The target was an Appr-1-p processing domain protein from Actinomycetes.

Target sequence: MPTTHTTGDLLTLGLPALAHGCNCRGSMAGGIARQVRERWPALVREYERRCLAGEFRLGDVMPWETPEGVVVYNLATQVERGADARLEAIDATVRAALADAAARGIDRLGVPHLGSGIGGLRWPDVWKLLEDAGAGSPVELVVVGRVHRDRG

Starting nanobody sequence: QGQLVESGGGLVQPGGSLRLSCADAGDISNVVARAWYRQAPGKERELVARISRRGNTKYADFVKGRFTISRDNAKSTLYLQMNSLKPEDTAMYYCARYDLNKSLPVVKIYWGQGTRVTVSA

Folding the sequences together gives this model.
């Protein structure tokens, strides 16, 4: 499927699934991760448990079925907090999330500008990966840029 | 995995119609979606239409209102009804199936050999 870009709030667009980048240290302090923490505390408790147990490592995906019926994909795109996002981890985790979504019969997966901004990657490089991942999937990958945010 | 065999291509005048078929003898248990793609000479392969396992359809913007993707109830044959054909629809048309490998959760695309559609006066 062609990867598409839109502007809006990832959590409120009515998408059947969404994904966001996570570190492996158990912190959801900034950006989209903060909004996930505020909305789904049970998700955060399991994410933190896995991080502390060494069960959430670079390239891992933690799917989470919310009470609202939205599936949230927590993507291990970096080990440390801050500017530590990895292109290979974004590629692997996005492809795994798309495969899981396809298995569940989910037709659309929303993602933010993964790994750019706080994560320290260049948006054009991430966009290329997302285009290629979307092309290999029957699930429509929808990239959601925020209003009034810097986008690569 | 079965082989994908396309049929129904040919030469047609502008404004004409064709119905493409794709036979797939394989087991559908791993198939999560099916699609039609096309490739014109010197261009990249592009999506025409996709139908998901649940029957949800998506069309490329250039197709809007002219083509219809469908499948039979046995899910062994995929169709593309092509109406109001234009010279720019001239391409090789490929059937695709998306297979899920649950052990290594990846999706693989399998392609047919294609059927040629030529739209010319």
């Amino acid at each position: 499927m062609p990867t598409t870009h839109t502007t809006g709030d990832l959590l409120t667009l009515g998408l059947p699934a969404l994904a966001h980048g996570c570190n492996c240290r158990g912190s959801m302090a900034g950006g989209i991760a903060r909004q996930v923490r505020e909305r789904w505390p049970a998700l955060v408790r399991e994410y933190e448990r896995r991080c502390l147990a060494g069960e959430f490592r670079l390239g891992d995906v933690m799917p989470w079925e919310t009470p609202e019926g939205v599936v949230v994909y927590n993507l291990a795109t970096q080990v440390e907090r801050g500017a530590d996002a990895r292109l290979e981890a974004i590629d692997a985790t996005v492809r795994a999330a798309l495969a899981d979504a396809a298995a569940r019969g989910i037709d659309r997966l929303g993602v933010p500008h993964l790994g750019s901004g706080i994560g320290g990657l260049r948006w054009p490089d991430v966009w290329k990966l997302l285009e290629d991942a979307g092309a290999g999937s029957p699930v429509e990958l929808v990239v959601v840029g925020r209003v009034h945010r810097d986008r690569g | 995995q079965g082989q994908l065999v396309e049929s129904g291509g040919g030469l047609v005048q502008p404004g004409g119609s064709l119905r493409l078929s794709c036979a797939d003898a394989g087991d559908i248990s791993n198939v999560v979606a099916r699609a039609w793609y096309r490739q014109a000479p010197g261009k990249e392969r592009e999506l025409v239409a996709r139908i998901s396992r649940r029957g949800n359809t998506k069309y490329a913007d250039f197709v809007k209102g002219r083509f219809t993707i469908s499948r039979d109830n046995a899910k062994s044959t995929l169709y593309l009804q092509m109406n109001s054909l234009k010279p720019e629809d001239t391409a090789m048309y490929y059937c695709a199936r998306y297979d899920l490998n649950k052990s290594l959760p990846v999706v693989k695309i399998y392609w047919g050999q294609g059927t040629r559609v030529t739209v010319s006066a």

All structures and changes in binding were computed, and none was checked by experiment.

The first swap, I109->N in the binder's CDR3, was predicted to leave binding about the same. Isoleucine had rested against target G136, whereas asparagine found no lasting partner. Elsewhere, binder Y37 gained a hydrogen bond to the backbone of target M1. The G136 contact was apparently either dispensable or compensated, and the parent sequence was kept.

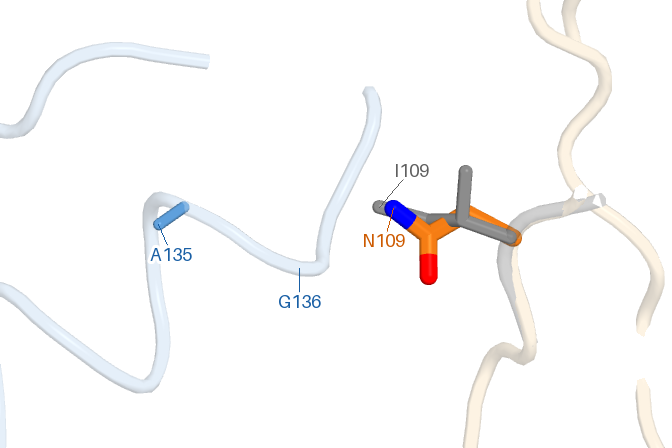
I109->N near target A135 and G136, with the old side chain gray, the new one orange and target residues blue. Throughout, dashed lines are the polar contacts of just the one model drawn; the text counts only contacts that most of the models share.

R54->Y, in CDR2, was predicted to weaken binding greatly. Arginine had hydrogen-bonded to the backbone of target R104 and lain against G105, where a helix gives way to a loop. The tyrosine variant could not be placed reliably, perhaps because a rigid ring fitted this turn poorly. R54 stayed.

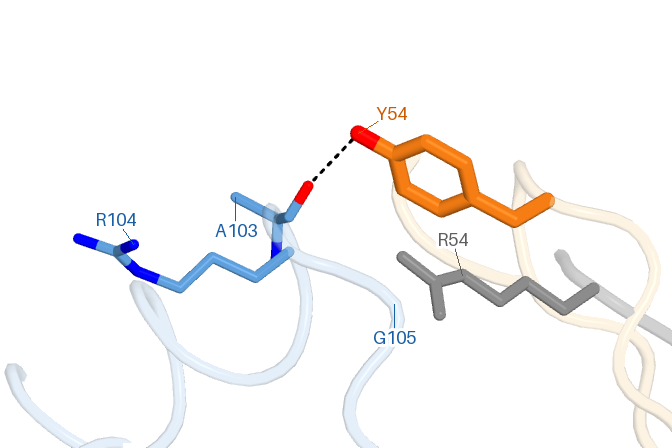
R54->Y beside target A103, R104 and G105.

A variant pairing V32->T in CDR1 with V106->Y in CDR3 was inferior by the score. Threonine kept valine's contact with target A102, and binder residue 106 only grazed target A99 in either form, so the contacts did not explain the decline. A hydroxyl beside a nonpolar alanine may have been costly, but neither swap was tested alone. Both were dropped.

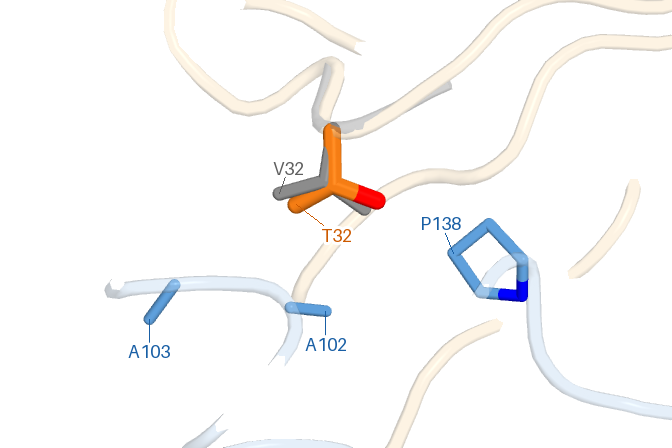
V32->T with target A102, A103 and P138.

With N56->T in CDR2, predicted binding hardly changed. Threonine preserved the hydrogen bond to target D107 but lost the packing against it, while binder R54 moved its backbone hydrogen bond from target R104 to G105. A small hydrogen-bond donor seemed sufficient here. The parent sequence retained N56.

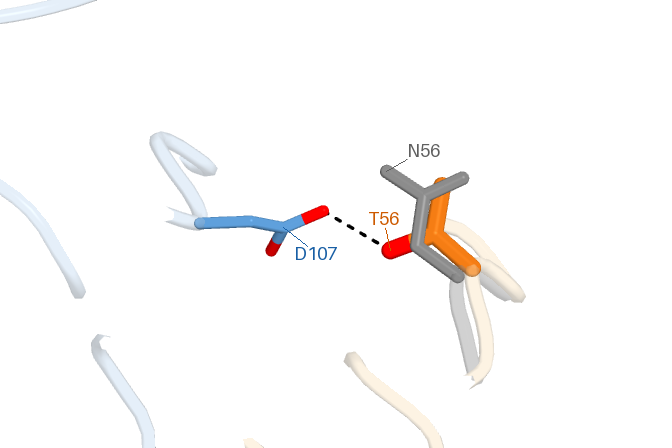
N56->T next to target D107.

The CDR1 swap V32->N was far inferior by the score and was discarded. Valine had sat against A102 on the target helix, while the asparagine variant had no dependable binding geometry. Burying a polar amide against a methyl group probably sacrificed hydrogen bonds to water without replacing them.

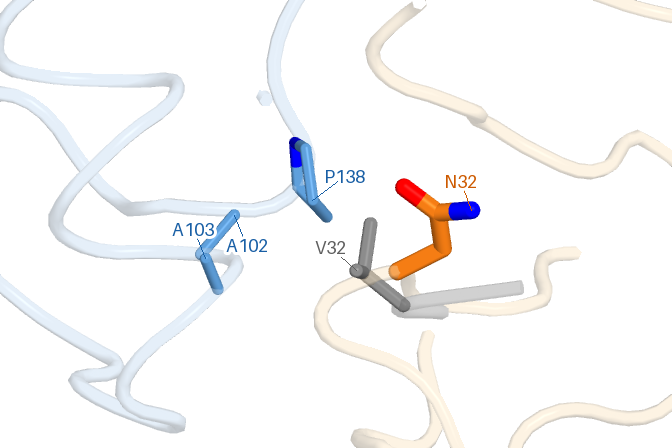
V32->N laid onto the parent's pose, with target A102, A103 and P138.

Together, A33->I in CDR1 and Y98->L in CDR3 were predicted to weaken binding sharply. Both original residues had touched target P138, and the tyrosine also covered G136 and S137. No trustworthy complex emerged for the variant. Isoleucine may have crowded the proline, or leucine may have lacked the flat face that aromatic rings offer it. Neither swap was kept.

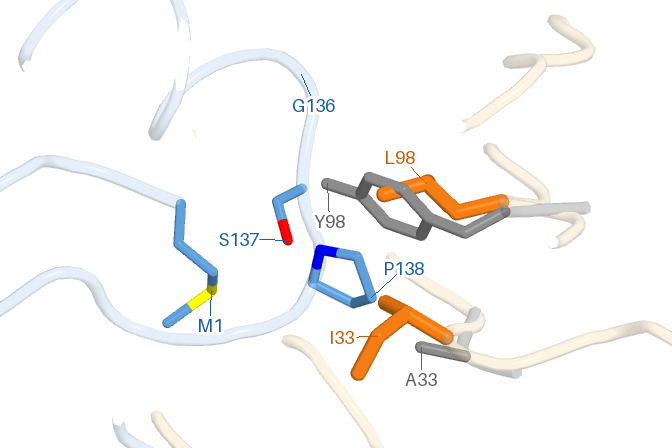
Y98->L and A33->I superimposed on the parent's pose, with target M1, G136, S137 and P138.

V107->I, in CDR3, was predicted to strengthen binding. Valine had bridged target A99 in the helix and P138 in a loop. Isoleucine held both contacts and also reached S137, suggesting that its extra carbon filled spare room between helix and loop. This variant became the parent sequence.

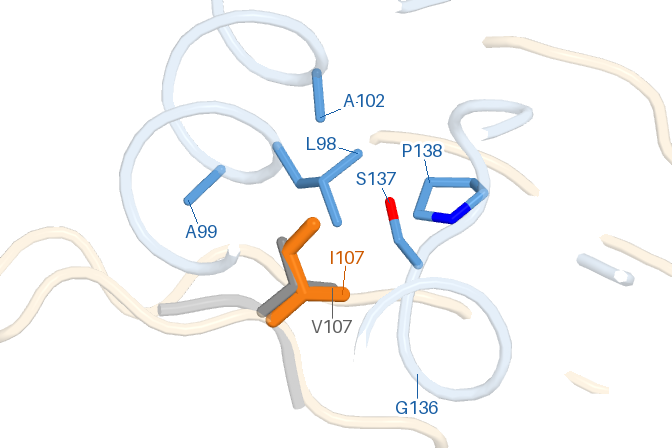
V107->I among target L98, A99, S137 and P138.

By the score, I109->Y in CDR3 was far inferior to the new parent sequence. Isoleucine had contacted target G136, but with tyrosine the binder's placement became uncertain. Since asparagine had been tolerated here, the ring's bulk was a likelier cause than the loss of isoleucine. The swap was set aside.

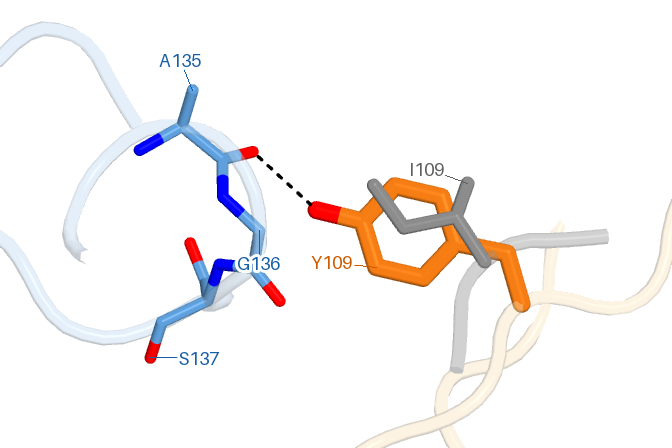
I109->Y near target A135, G136 and S137.

Combining R50->G in CDR2 with Y98->M in CDR3 was predicted to weaken binding severely. Arginine had lain against target M1 and P138 and donated a hydrogen bond to the P138 backbone, while tyrosine had covered S137 and P138. The variant yielded no credible arrangement and was dropped. Stripping two partners from one loop was a plausible cause, although their shares could not be separated.

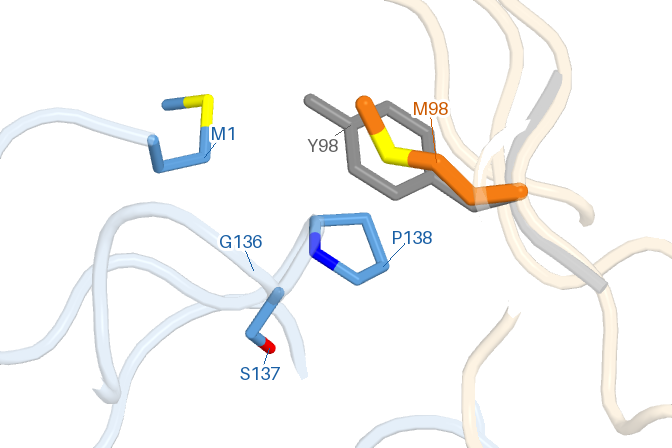
Y98->M laid onto the parent's pose, with target M1, G136, S137 and P138.

The variant carrying L100->V in CDR3 was superior by the score. Leucine had touched target A99 and A103, and the shorter valine touched only A99, but binder I107 gained a contact with target L98. A more compact nonpolar side chain may have let CDR3 settle better against the helix. V100 joined I107 in the parent sequence.

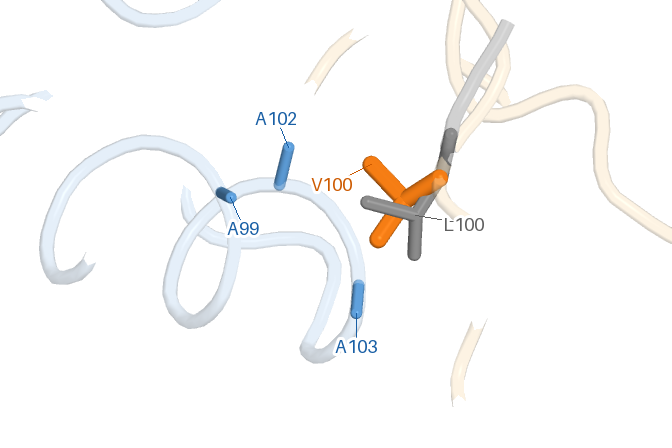
L100->V beside target A99, A102 and A103.

In CDR2, S52->R was predicted to weaken binding greatly. Serine had only brushed target D107, and the arginine variant could not be positioned with confidence. Although arginine can pair with aspartate, there was probably too little room for so long a side chain. S52 was retained.

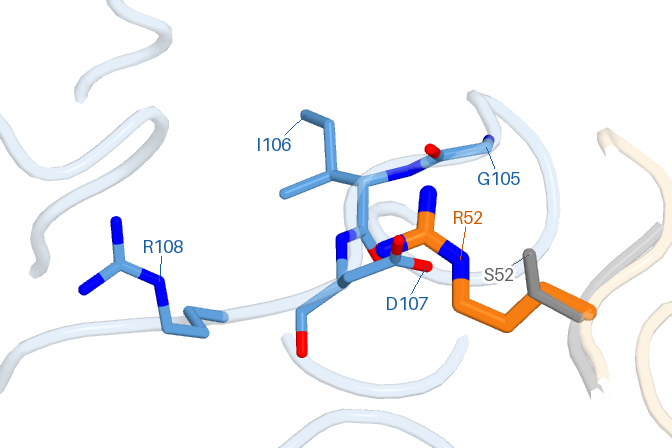
S52->R overlaid on the parent's pose, with target G105, I106, D107 and R108.

R54->N in CDR2 left the score about level. In this parent sequence, arginine simply leaned on target G105, and asparagine replaced that contact with a hydrogen bond to the G105 backbone. The two interactions appeared to be of similar worth, and the swap was not carried forward.

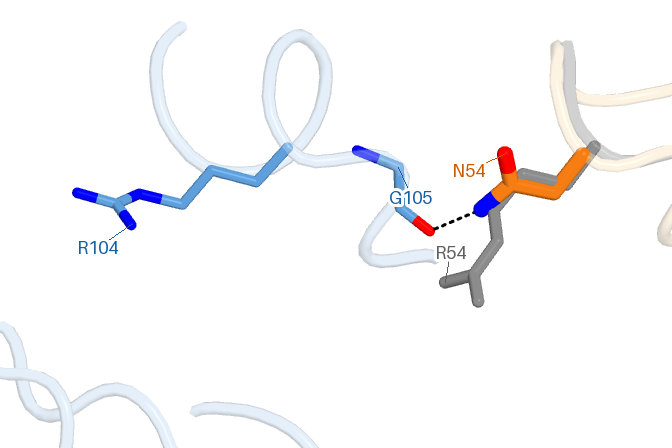
R54->N with target R104 and G105.

At the same position, R54->T made little difference to predicted binding. Threonine rested on target G105 as arginine had. With two small, neutral residues tolerated, neither length nor charge seemed essential, which pointed again to shape as tyrosine's difficulty. The parent sequence still held R54.

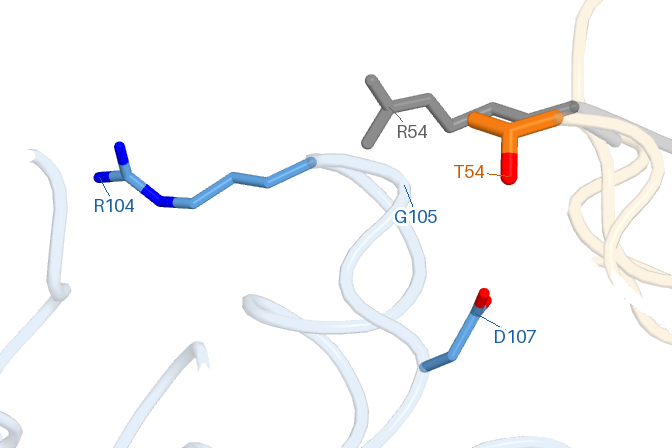
R54->T near target R104, G105 and D107.

The pair R53->F in CDR2 and I109->Q in CDR3 was predicted to strengthen binding. Arginine had formed a hydrogen bond to the backbone of target A103, whereas phenylalanine spread across A103, R104 and G105. Glutamine gave up isoleucine's packing on target G136 and merely skimmed A135 and G136. The ring's coverage of the helix end was a plausible source of the gain, but no variant isolated it. Both swaps entered the parent sequence.

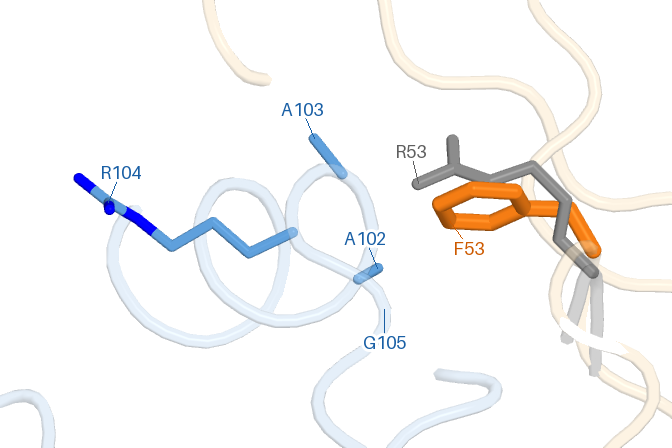
R53->F with target A102, A103, R104 and G105.

S52->Y, in CDR2, was far inferior by the score. Serine's faint contact with target D107 gave way to a complex that could not be modelled reliably. Tyrosine and arginine differ in chemistry but are both large, so crowding was the simplest inference. The parent sequence kept serine.

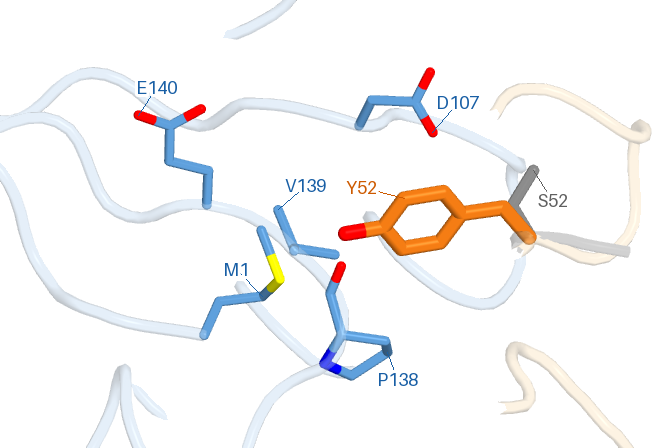
S52->Y laid onto the parent's pose, with target M1, D107, P138, V139 and E140.

The best design carried R53->F, L100->V, V107->I and I109->Q. It was far superior to the start by the score, and its interface was predicted with confidence.

Final nanobody sequence: QGQLVESGGGLVQPGGSLRLSCADAGDISNVVARAWYRQAPGKERELVARISFRGNTKYADFVKGRFTISRDNAKSTLYLQMNSLKPEDTAMYYCARYDVNKSLPVIKQYWGQGTRVTVSA

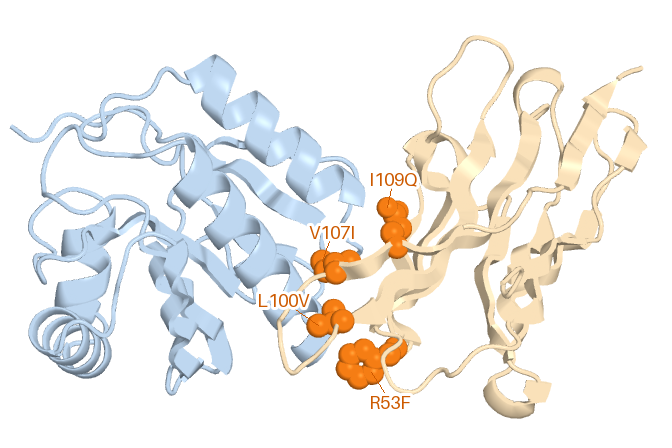
The final complex, with the target pale blue, the binder pale orange and side chains that differ from the start as orange spheres.

Overall, the predictions favored close nonpolar packing on the target's L98 to R104 helical stretch and its P138 loop. On the helix, binder V32 met A102, V100 met A99 and, in the final model, A103, and aromatic F53 covered the end. Binder I107 linked target L98 and A99 to S137 and P138, while the binder's small A33 and aromatic Y98 also met P138.

Around this core, the favored design matched the target's acidic residues with basic or polar partners. Binder R50 formed a salt bridge with target D107 and a hydrogen bond to the P138 backbone, binder N56 hydrogen-bonded to D107, and binder K58 paired with target E140. Framework L47 added nonpolar contact with target M1 and P2.

The predictions tolerated modest polar side chains at binder positions 54 and 109 but disfavored tyrosine at either, large residues at 52 and a polar amide at 32. On the evidence of paired swaps only, they also favored leaving A33, R50 and Y98 in place.